# Designing a minibinder for a bacterial DUF1579 domain-containing protein

Target sequence: MADDGGTGARAHGRTPEPHPDLKGLDRLVGTWEVSGEARGRVTFEWMEGGFFLTQRVHLEHEGQEIKGVEIIGHEKPFGAEPSEEIRSRFYASTGDTLDYVYEMEGDALTIWAGGKGSPAYYRGTFGADGDTLTGAWHYPGGGGYETTSTRVG

Starting binder sequence: RLADYFYRAFESLLEELGLDPETDEEVRELFRKFKEKAGKVKSSFVAQFAVYERYEELKRIRRRR

In silico complex, binder last:
Amino acid sequence: MADDGGTGARAHGRTPEPHPDLKGLDRLVGTWEVSGEARGRVTFEWMEGGFFLTQRVHLEHEGQEIKGVEIIGHEKPFGAEPSEEIRSRFYASTGDTLDYVYEMEGDALTIWAGGKGSPAYYRGTFGADGDTLTGAWHYPGGGGYETTSTRVG
Amino acid sequence: RLADYFYRAFESLLEELGLDPETDEEVRELFRKFKEKAGKVKSSFVAQFAVYERYEELKRIRRRR
């Protein structure tokens, strides 16, 4: 083994494994009933291999349906190192594609619209049993909305 | 309403970055395109990305000044 810098990526000659920072996302796995200012249901599950988490979304906010699929993980262009950040893309039923960055710190989940440090972001906190996630989207100019997600499966 | 929300967010970003569409044609054109797109957005979920994309473009414009 020539060099193992502790990133989870392996030197040539070993099977790559998912980055350890993805383990925090295990807390999202399952189906959640969303209530509050947005309502509906979301389901998170790992893709085969453990490198990417999918979220299937069916929500309503302000009378508008939000449906689509999000793929979350470290992006690795062919021949390049995986991204340092946990990145995602949401593929909306409207045909829009939207990019985010996920960040887990303790019981707090932050989702930055577009990139880390974005003026638009979600911040949520898992409850003690891990079966609730309470948080809000924050926007520049004082807008935003609050939700509570409760695991149902 | 979603459109009003977008306009307030964009204005807040311009103020933060010190950019003025009255004096900057590139910023004015970007805002015009943003208004067109904002009128088609049906969801606050999509809106937040549109704001971020414009923020990144505005930062590039400021850097070139």
């Amino acid at each position: 083994m020539a060099d193992d810098g502790g990133t989870g990526a392996r030197a040539h000659g070993r099977t790559p494994e998912p980055h350890p920072d993805l383990k925090g996302l295990d807390r999202l796995v399952g189906t959640w009933e969303v209530s509050g200012e947005a309502r509906g249901r979301v389901t998170f599950e790992w893709m085969e291999g453990g490198f990417f988490l999918t979220q299937r979304v069916h929500l309503e906010h302000e009378g508008q349906e939000i449906k689509g699929v999000e793929i979350i993980g470290h992006e690795k262009p062919f021949g390049a190192e995986p991204s340092e950040e946990i990145r995602s893309r949401f593929y909306a039923s409207t045909g829009d594609t939207l990019d985010y960055v996920y960040e887990m710190e303790g019981d707090a989940l932050t989702i930055w619209a577009g990139g880390k440090g974005s003026p638009a972001y979600y911040r949520g906190t898992f409850g003690a049993d891990g079966d609730t996630l309470t948080g809000a989207w924050h926007y520049p100019g004082g807008g935003g909305y609050e939700t509570t997600s409760t695991r149902v499966g | 309403r979603l459109a009003d929300y977008f306009y307030r967010a964009f204005e807040s970003l311009l103020e933060e970055l010190g950019l003025d569409p009255e004096t900057d044609e590139e910023v004015r054109e970007l805002f015009r395109k943003f208004k067109e797109k904002a009128g088609k957005v049906k969801s606050s979920f999509v809106a937040q990305f549109a704001v971020y994309e414009r923020y990144e473009e505005l930062k590039r414009i400021r850097r070139r000044r």

All structures and binding outcomes described here are computer predictions, not measurements.

## Round 1: Lys42Ala and Tyr55Phe

Lys42Ala and Tyr55Phe together are predicted to weaken binding. The binder's Lys42, in a loop, only grazes target Gln64, while its Tyr55, on helix 3, rests against target Pro119. The variant cannot be placed reliably on the target, so the cause is unclear, and the starting sequence remains the working design.

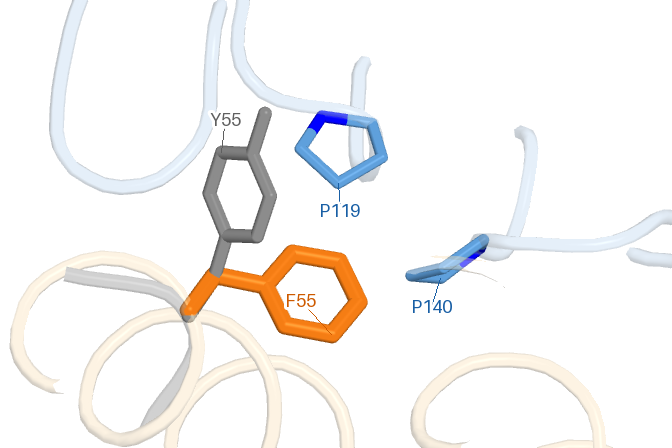
Tyr55Phe near target Pro119 and Pro140, with the old side chain in gray, the new one in orange and target residues in blue. The close-ups each come from a single predicted structure, whose polar contacts are dashed; the text goes by what most predictions agree on, which may be fewer bonds.

## Round 2: Ala47Leu

Ala47Leu is predicted to improve binding. Alanine at this helix 3 position makes no lasting contact, but leucine reaches target Tyr139, and the binder's Val51 gains contact with target Pro119. The longer hydrophobic side chain probably helps by covering part of the tyrosine ring. Leu47 joins the working design.

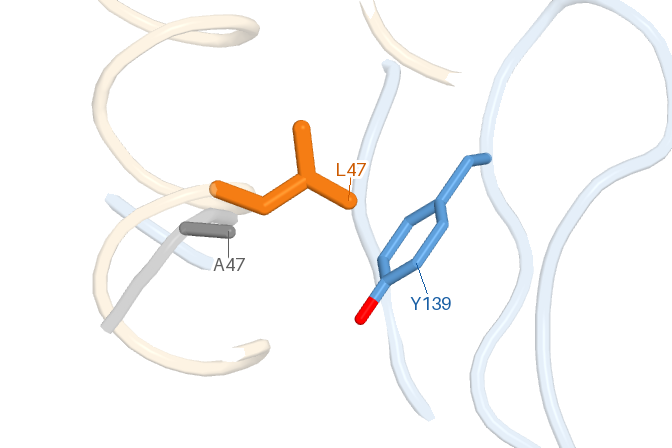
Ala47Leu beside target Tyr139.

## Round 3: Leu47Glu

With Leu47Glu, predicted binding is weaker. Glutamate still touches target Tyr139, so reaching the ring is evidently not enough. A charged group is likely a poorer partner for that surface than a hydrocarbon, and leucine stays.

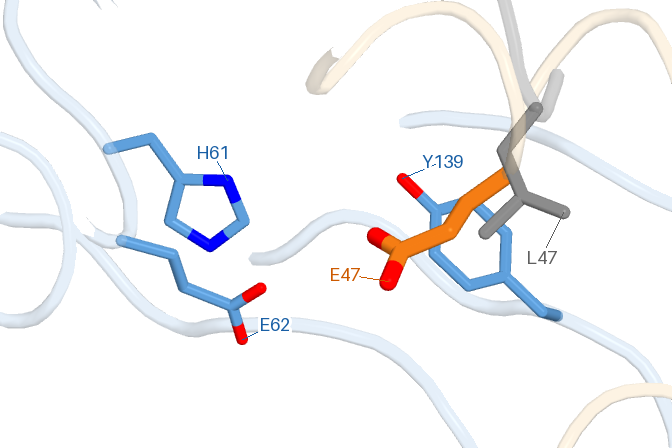
Leu47Glu with target His61, Glu62 and Tyr139.

## Round 4: Phe45Val

Phe45Val is predicted to stabilize the complex greatly. On helix 3, phenylalanine touches target Ile66, Phe90 and Leu98, whereas valine keeps only Ile66 and Leu98. The binder's Tyr52 also loses touch with target Gly115. The contacts alone do not explain the gain, though a compact side chain may let the helix sit more comfortably against the target's strands. Val45 is carried forward.

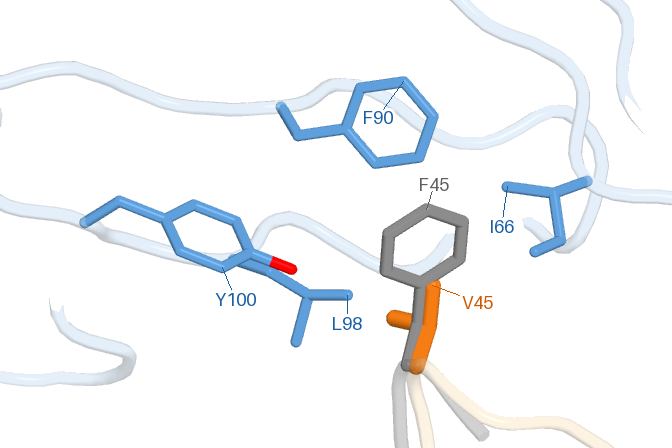
Phe45Val among target Ile66, Phe90, Leu98 and Tyr100.

## Round 5: Arg8Lys, Ala9Glu and Tyr52Pro

The combination of Arg8Lys, Ala9Glu and Tyr52Pro comes out far behind in the prediction. In the working design, Arg8 and Ala9 on helix 1 lie by target Pro140, and Tyr52 covers target Ala113, Gly114 and Ser118. No dependable binding arrangement emerges for the variant. Proline removes the ring and may distort helix 3, but a new charge beside Pro140 could also hurt. All three are discarded.

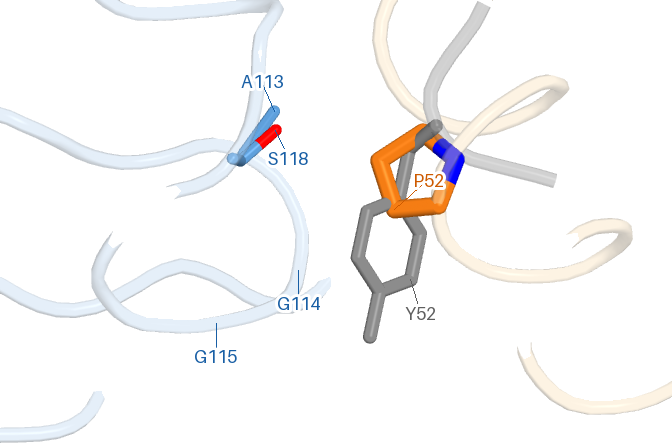
Tyr52Pro with target Ala113, Gly114, Gly115 and Ser118.

## Round 6: Val45Phe and Val46Leu

Val45Phe with Val46Leu is predicted to impair binding severely. Phenylalanine regains target Phe90, and leucine adds contact with target Asp96 and Leu98. On helix 1, however, the binder's Tyr5 leaves target Tyr139, and its Ser12 loses a hydrogen bond to the backbone of target Gly141. Round 4 makes phenylalanine the likelier culprit. Both valines remain.

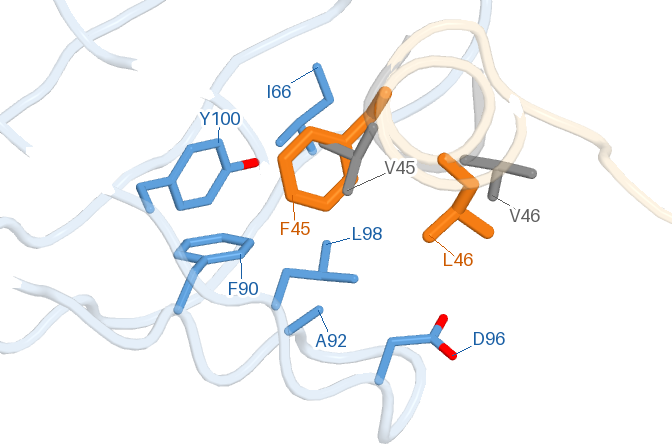
Val45Phe and Val46Leu with target Ile66, Phe90, Asp96 and Leu98.

## Round 7: Gln48Ala, Tyr52Ser and Tyr55Phe

Predicted binding is much weaker with Gln48Ala, Tyr52Ser and Tyr55Phe, and the set is dropped. The binder's Gln48 normally hydrogen-bonds to target Tyr100 and lies against Trp137 and Tyr139. Alanine cannot make that bond, and serine cannot cover the surface beneath Tyr52. The variant's position is too uncertain to read new contacts, but trimming two interface side chains plausibly removes too much support.

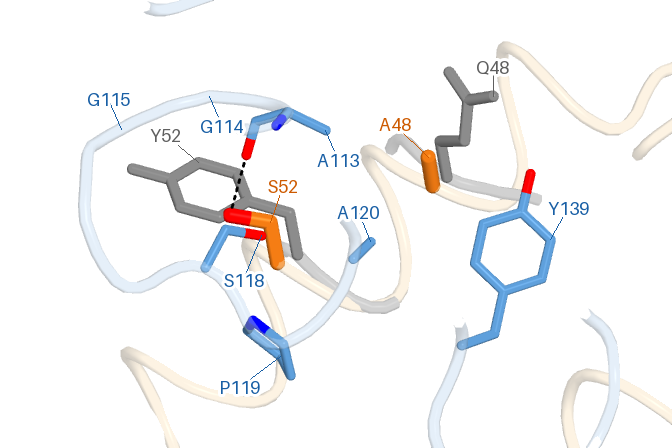
Gln48Ala and Tyr52Ser near target Ala113, Gly114, Ser118 and Tyr139.

## Round 8: Ser44Met, Phe49Arg and Tyr52Gln

Ser44Met, Phe49Arg and Tyr52Gln are predicted to destabilize the complex sharply. In the working design, Ser44 touches target His61 and Tyr145, and Phe49 spreads over target Leu98, Asp99, Tyr100, Ala113 and Gly114, next to the binder's Tyr52. The variant finds no convincing fit and is set aside. Replacing both rings with flexible polar chains probably sacrifices flat, hydrophobic contact.

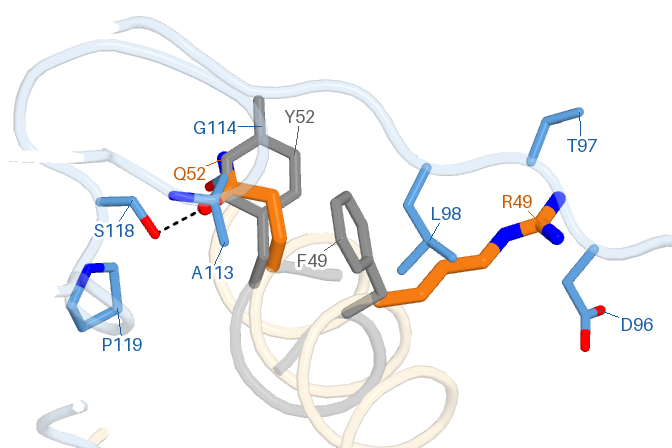
Phe49Arg and Tyr52Gln near target Leu98, Ala113, Gly114 and Ser118.

## Round 9: Ser44Gln, Gln48Met and Val51Met

The prediction puts Ser44Gln, Gln48Met and Val51Met far behind the working design. Gln44 forms hydrogen bonds to target Glu62 and Tyr139, but Met48, though it still touches Trp137 and Tyr139, gives up the bond to Tyr100. Met51 keeps target Pro140 while losing Pro119 and Ala120, and the binder's Val45 and Leu47 lose contacts too. The new bonds apparently cannot offset this disruption, and none of the three is kept.

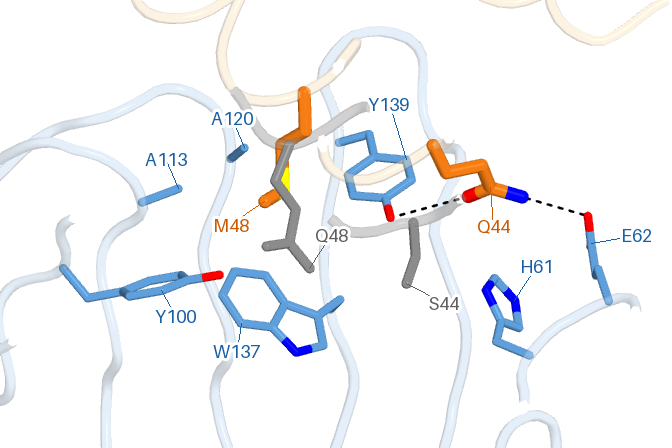
Ser44Gln and Gln48Met with target Glu62, Tyr100, Trp137 and Tyr139.

## Round 10: Lys42Ser, Gln48Leu and Phe49Val

Lys42Ser, Gln48Leu and Phe49Val are predicted to weaken binding drastically, leaving the working design unchanged. Lys42 has little contact to lose, but leucine cannot reproduce Gln48's hydrogen bond to target Tyr100, and valine offers far less surface than Phe49. Those two are the natural suspects, although there is no trustworthy model of the complex to check.

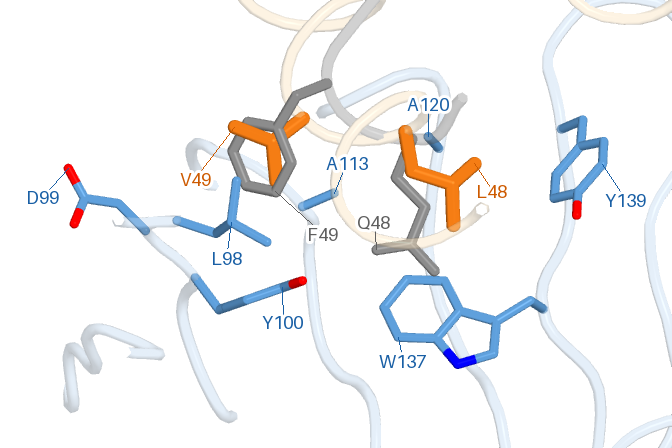
Gln48Leu and Phe49Val near target Leu98, Tyr100, Trp137 and Tyr139.

## Round 11: Leu2Ile, Val45Tyr and Gln48Pro

Leu2Ile, Val45Tyr and Gln48Pro come out behind in the prediction. Ile2 trades leucine's contact with target Glu62 for a faint one with Gln64. Tyr45 adds hydrogen bonds to target Thr94 and Asp96, while Pro48 stays against Trp137 and Tyr139 but loses the bond to Tyr100. The tyrosine's bonds may partly offset the costs of a bulky ring and a helix proline, but the effects cannot be separated. The set is rejected.

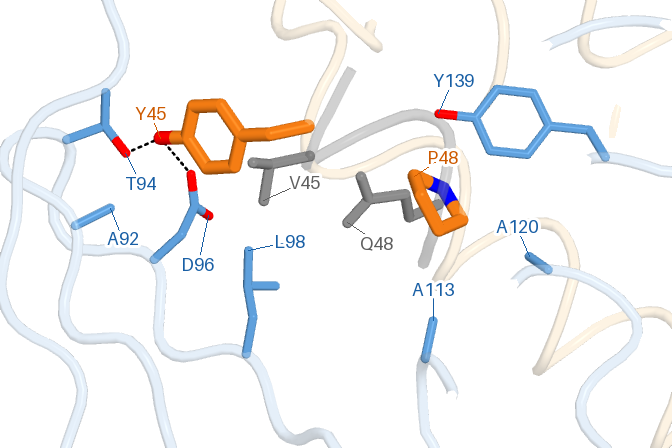
Val45Tyr and Gln48Pro with target Thr94, Asp96, Leu98 and Tyr139.

## Round 12: Arg32Glu, Val51Ile and Tyr55Trp

Predicted binding is stronger with Arg32Glu, Val51Ile and Tyr55Trp. Ile51 keeps valine's contacts with target Pro119, Ala120 and Pro140 and adds Tyr139. Trp55 extends beyond target Pro119 to Gly117 and Ser118. Position 32, on helix 2, stays clear of the target. Fuller coverage of the target's loops is a reasonable explanation, though no single substitution can claim it. All three enter the working design.

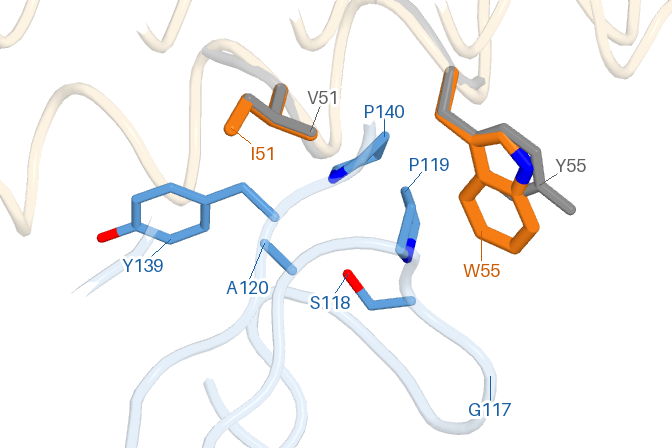
Val51Ile and Tyr55Trp against target Gly117, Ser118, Pro119, Tyr139 and Pro140.

## Round 13: Tyr5Glu and Arg54Ala

Tyr5Glu and Arg54Ala are predicted to strengthen binding, and both are kept. Glu5 preserves the contact with target Tyr139 and exchanges one with Gly143 for a hydrogen bond to the Gly144 backbone. A carboxylate suits the exposed backbone amides of a glycine-rich loop, which may account for the gain. Position 54 does not engage the target before or after, though it could contribute indirectly.

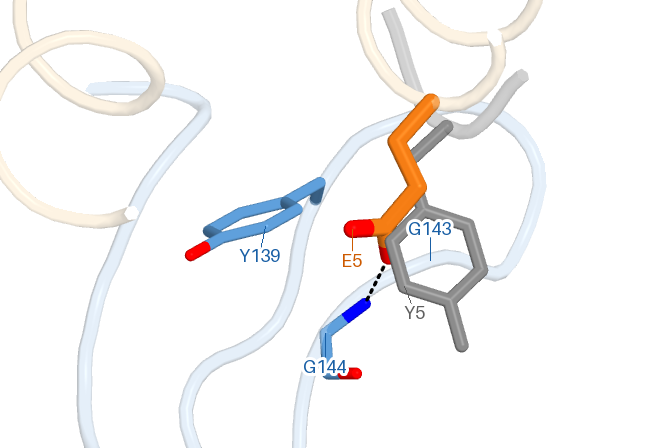
Tyr5Glu beside target Tyr139, Gly143 and Gly144.

## Round 14: Ala9Arg and Leu13Phe

Ala9Arg with Leu13Phe is predicted to destabilize the complex substantially. Arg9 reaches target Tyr139 and bonds to the backbone of Pro140 and Gly142, while Phe13 touches the same target prolines as leucine, Pro119 and Pro140. Meanwhile, the binder's Glu5 and Ser12 lose their hydrogen bonds to this loop. The larger side chains may crowd helix 1 out of position, and neither is retained.

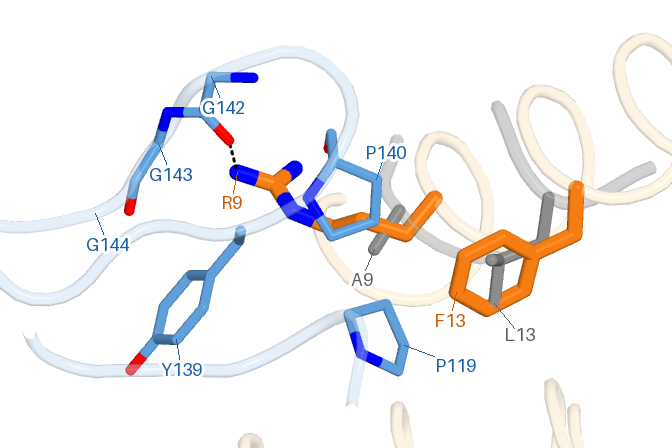
Ala9Arg and Leu13Phe near target Pro119, Tyr139, Pro140 and Gly142.

## Round 15: Arg1Ser, Val41Ile and Val46Leu

Arg1Ser, Val41Ile and Val46Leu come out ahead in the prediction and are adopted. Binder positions 1 and 41 make no persistent target contact, and Leu46, like valine, only skims target Asp96. The binder's Glu5 now sits near target Glu62, a potentially repulsive pairing. The contacts do not explain the improvement, but Leu46 is evidently tolerated alongside Val45, which adds to the suspicion on Phe45 in round 6.

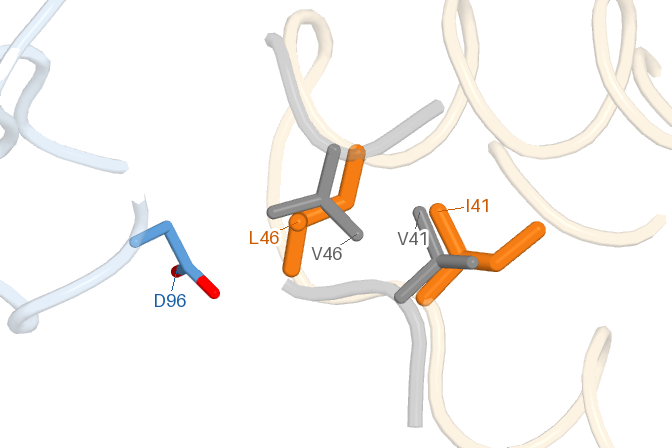
Val41Ile and Val46Leu, shown with target Asp96.

## Round 16: Arg8Lys and Ala9Leu

Arg8Lys and Ala9Leu are predicted to impair binding. Lys8 loses arginine's light touch on target Pro140 and Gly141, while Leu9 keeps Pro140 and adds Tyr139. As in round 14, the binder's Glu5 and Ser12 lose their bonds to the target backbone. This repeat suggests that position 9 has little spare room, and the pair is dropped.

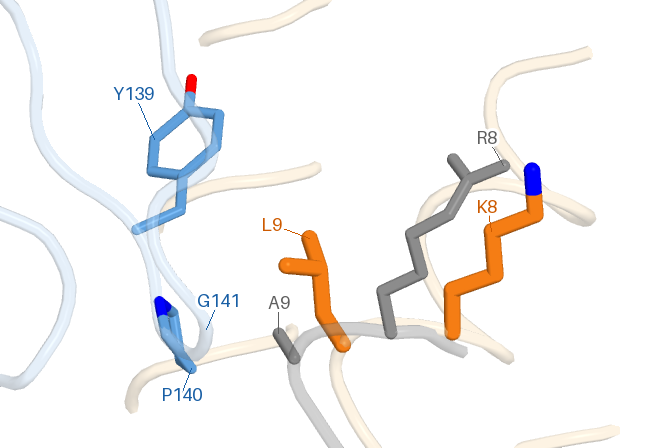
Arg8Lys and Ala9Leu beside target Tyr139, Pro140 and Gly141.

## Round 17: Ser12Leu and Leu13Trp

With Ser12Leu and Leu13Trp, the design falls behind in the prediction. Leu12 still touches target Pro140 but lacks a hydroxyl to bond with the Gly141 backbone. Trp13 reaches the same prolines as leucine, while the binder's Trp55 loses target Gly117 and Ser118, perhaps because the two large rings compete for space. Ser12 and Leu13 stay.

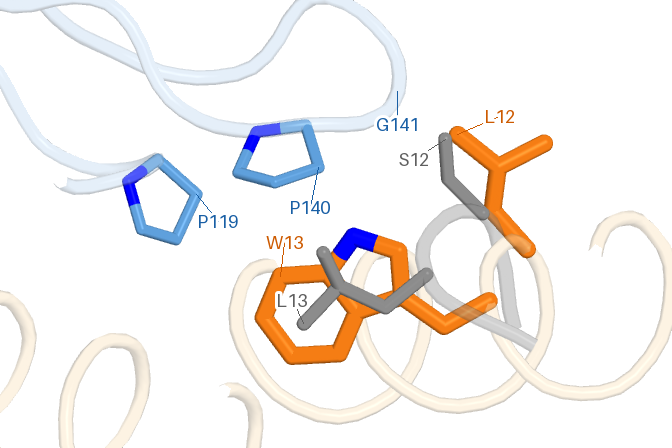
Ser12Leu and Leu13Trp with target Pro119, Pro140 and Gly141.

## Round 18: Leu13Lys and Ile51Asn

Leu13Lys and Ile51Asn make predicted binding far weaker and are not kept. Lys13 still lies against target Pro119 and Pro140, but Asn51 only brushes the residues that isoleucine covers. The binder's Gln48 also loses a hydrogen bond to target Tyr139. Placing a charge and a polar amide against this largely hydrophobic patch is the probable cause.

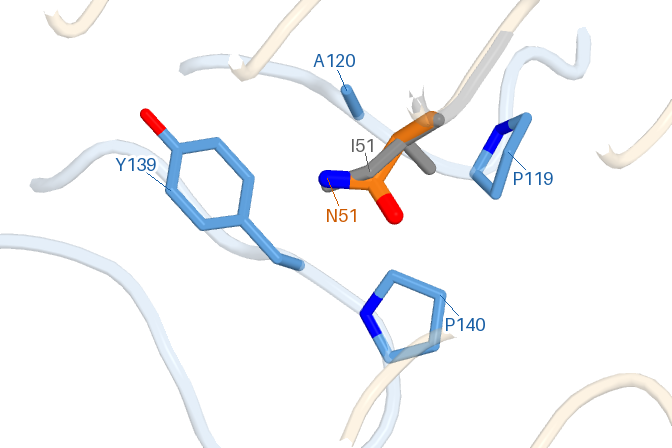
Ile51Asn with target Pro119, Ala120, Tyr139 and Pro140.

## The final design

The best design overall is the one from round 15, which combines Arg1Ser, Tyr5Glu, Arg32Glu, Val41Ile, Phe45Val, Val46Leu, Ala47Leu, Val51Ile, Arg54Ala and Tyr55Trp. Its predicted binding is far stronger than that of the starting binder, and its interface is modelled with confidence.

Final binder sequence: SLADEFYRAFESLLEELGLDPETDEEVRELFEKFKEKAGKIKSSVLLQFAIYEAWEELKRIRRRR

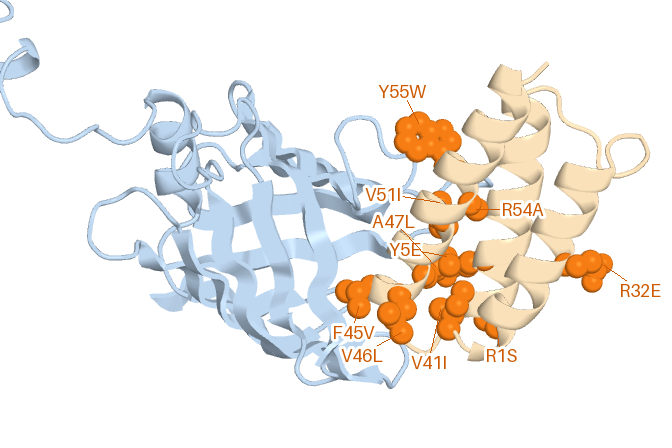
The whole final complex, with the target in pale blue, the binder in pale orange and side chains that differ from the start as orange spheres.

## What this target wants from a binder

Helix 3 carries most of the modelled interface. The clearest preferences, each tested alone, are for a compact valine at binder position 45, against target Ile66 and Leu98, and a hydrophobic leucine at 47, against target Tyr139.

The remaining evidence comes from grouped substitutions and is less certain. The predictions favor glutamine at 48, hydrogen-bonded to target Tyr100 and Tyr139, and aromatic rings at 49 and 52, over the surface around target Ala113 and Gly114. They also favor isoleucine at 51, against target Pro119 and Pro140, and tryptophan at 55, along target Gly117 to Pro119.

Helix 1 holds the target loop running from Tyr139 to Gly144. Here the predictions favor binder Glu5 and Ser12 for bonds to the loop's backbone, a small alanine at 9, and leucine at 13 against the two prolines.

They disfavor a ring at binder position 45, extra bulk at 9, 12 and 13, charged or polar replacements at 13, 47 and 51, and the loss of Gln48, Phe49 or Tyr52. New contacts alone are a poor guide, since several variants gain them, disturb existing ones and come out behind.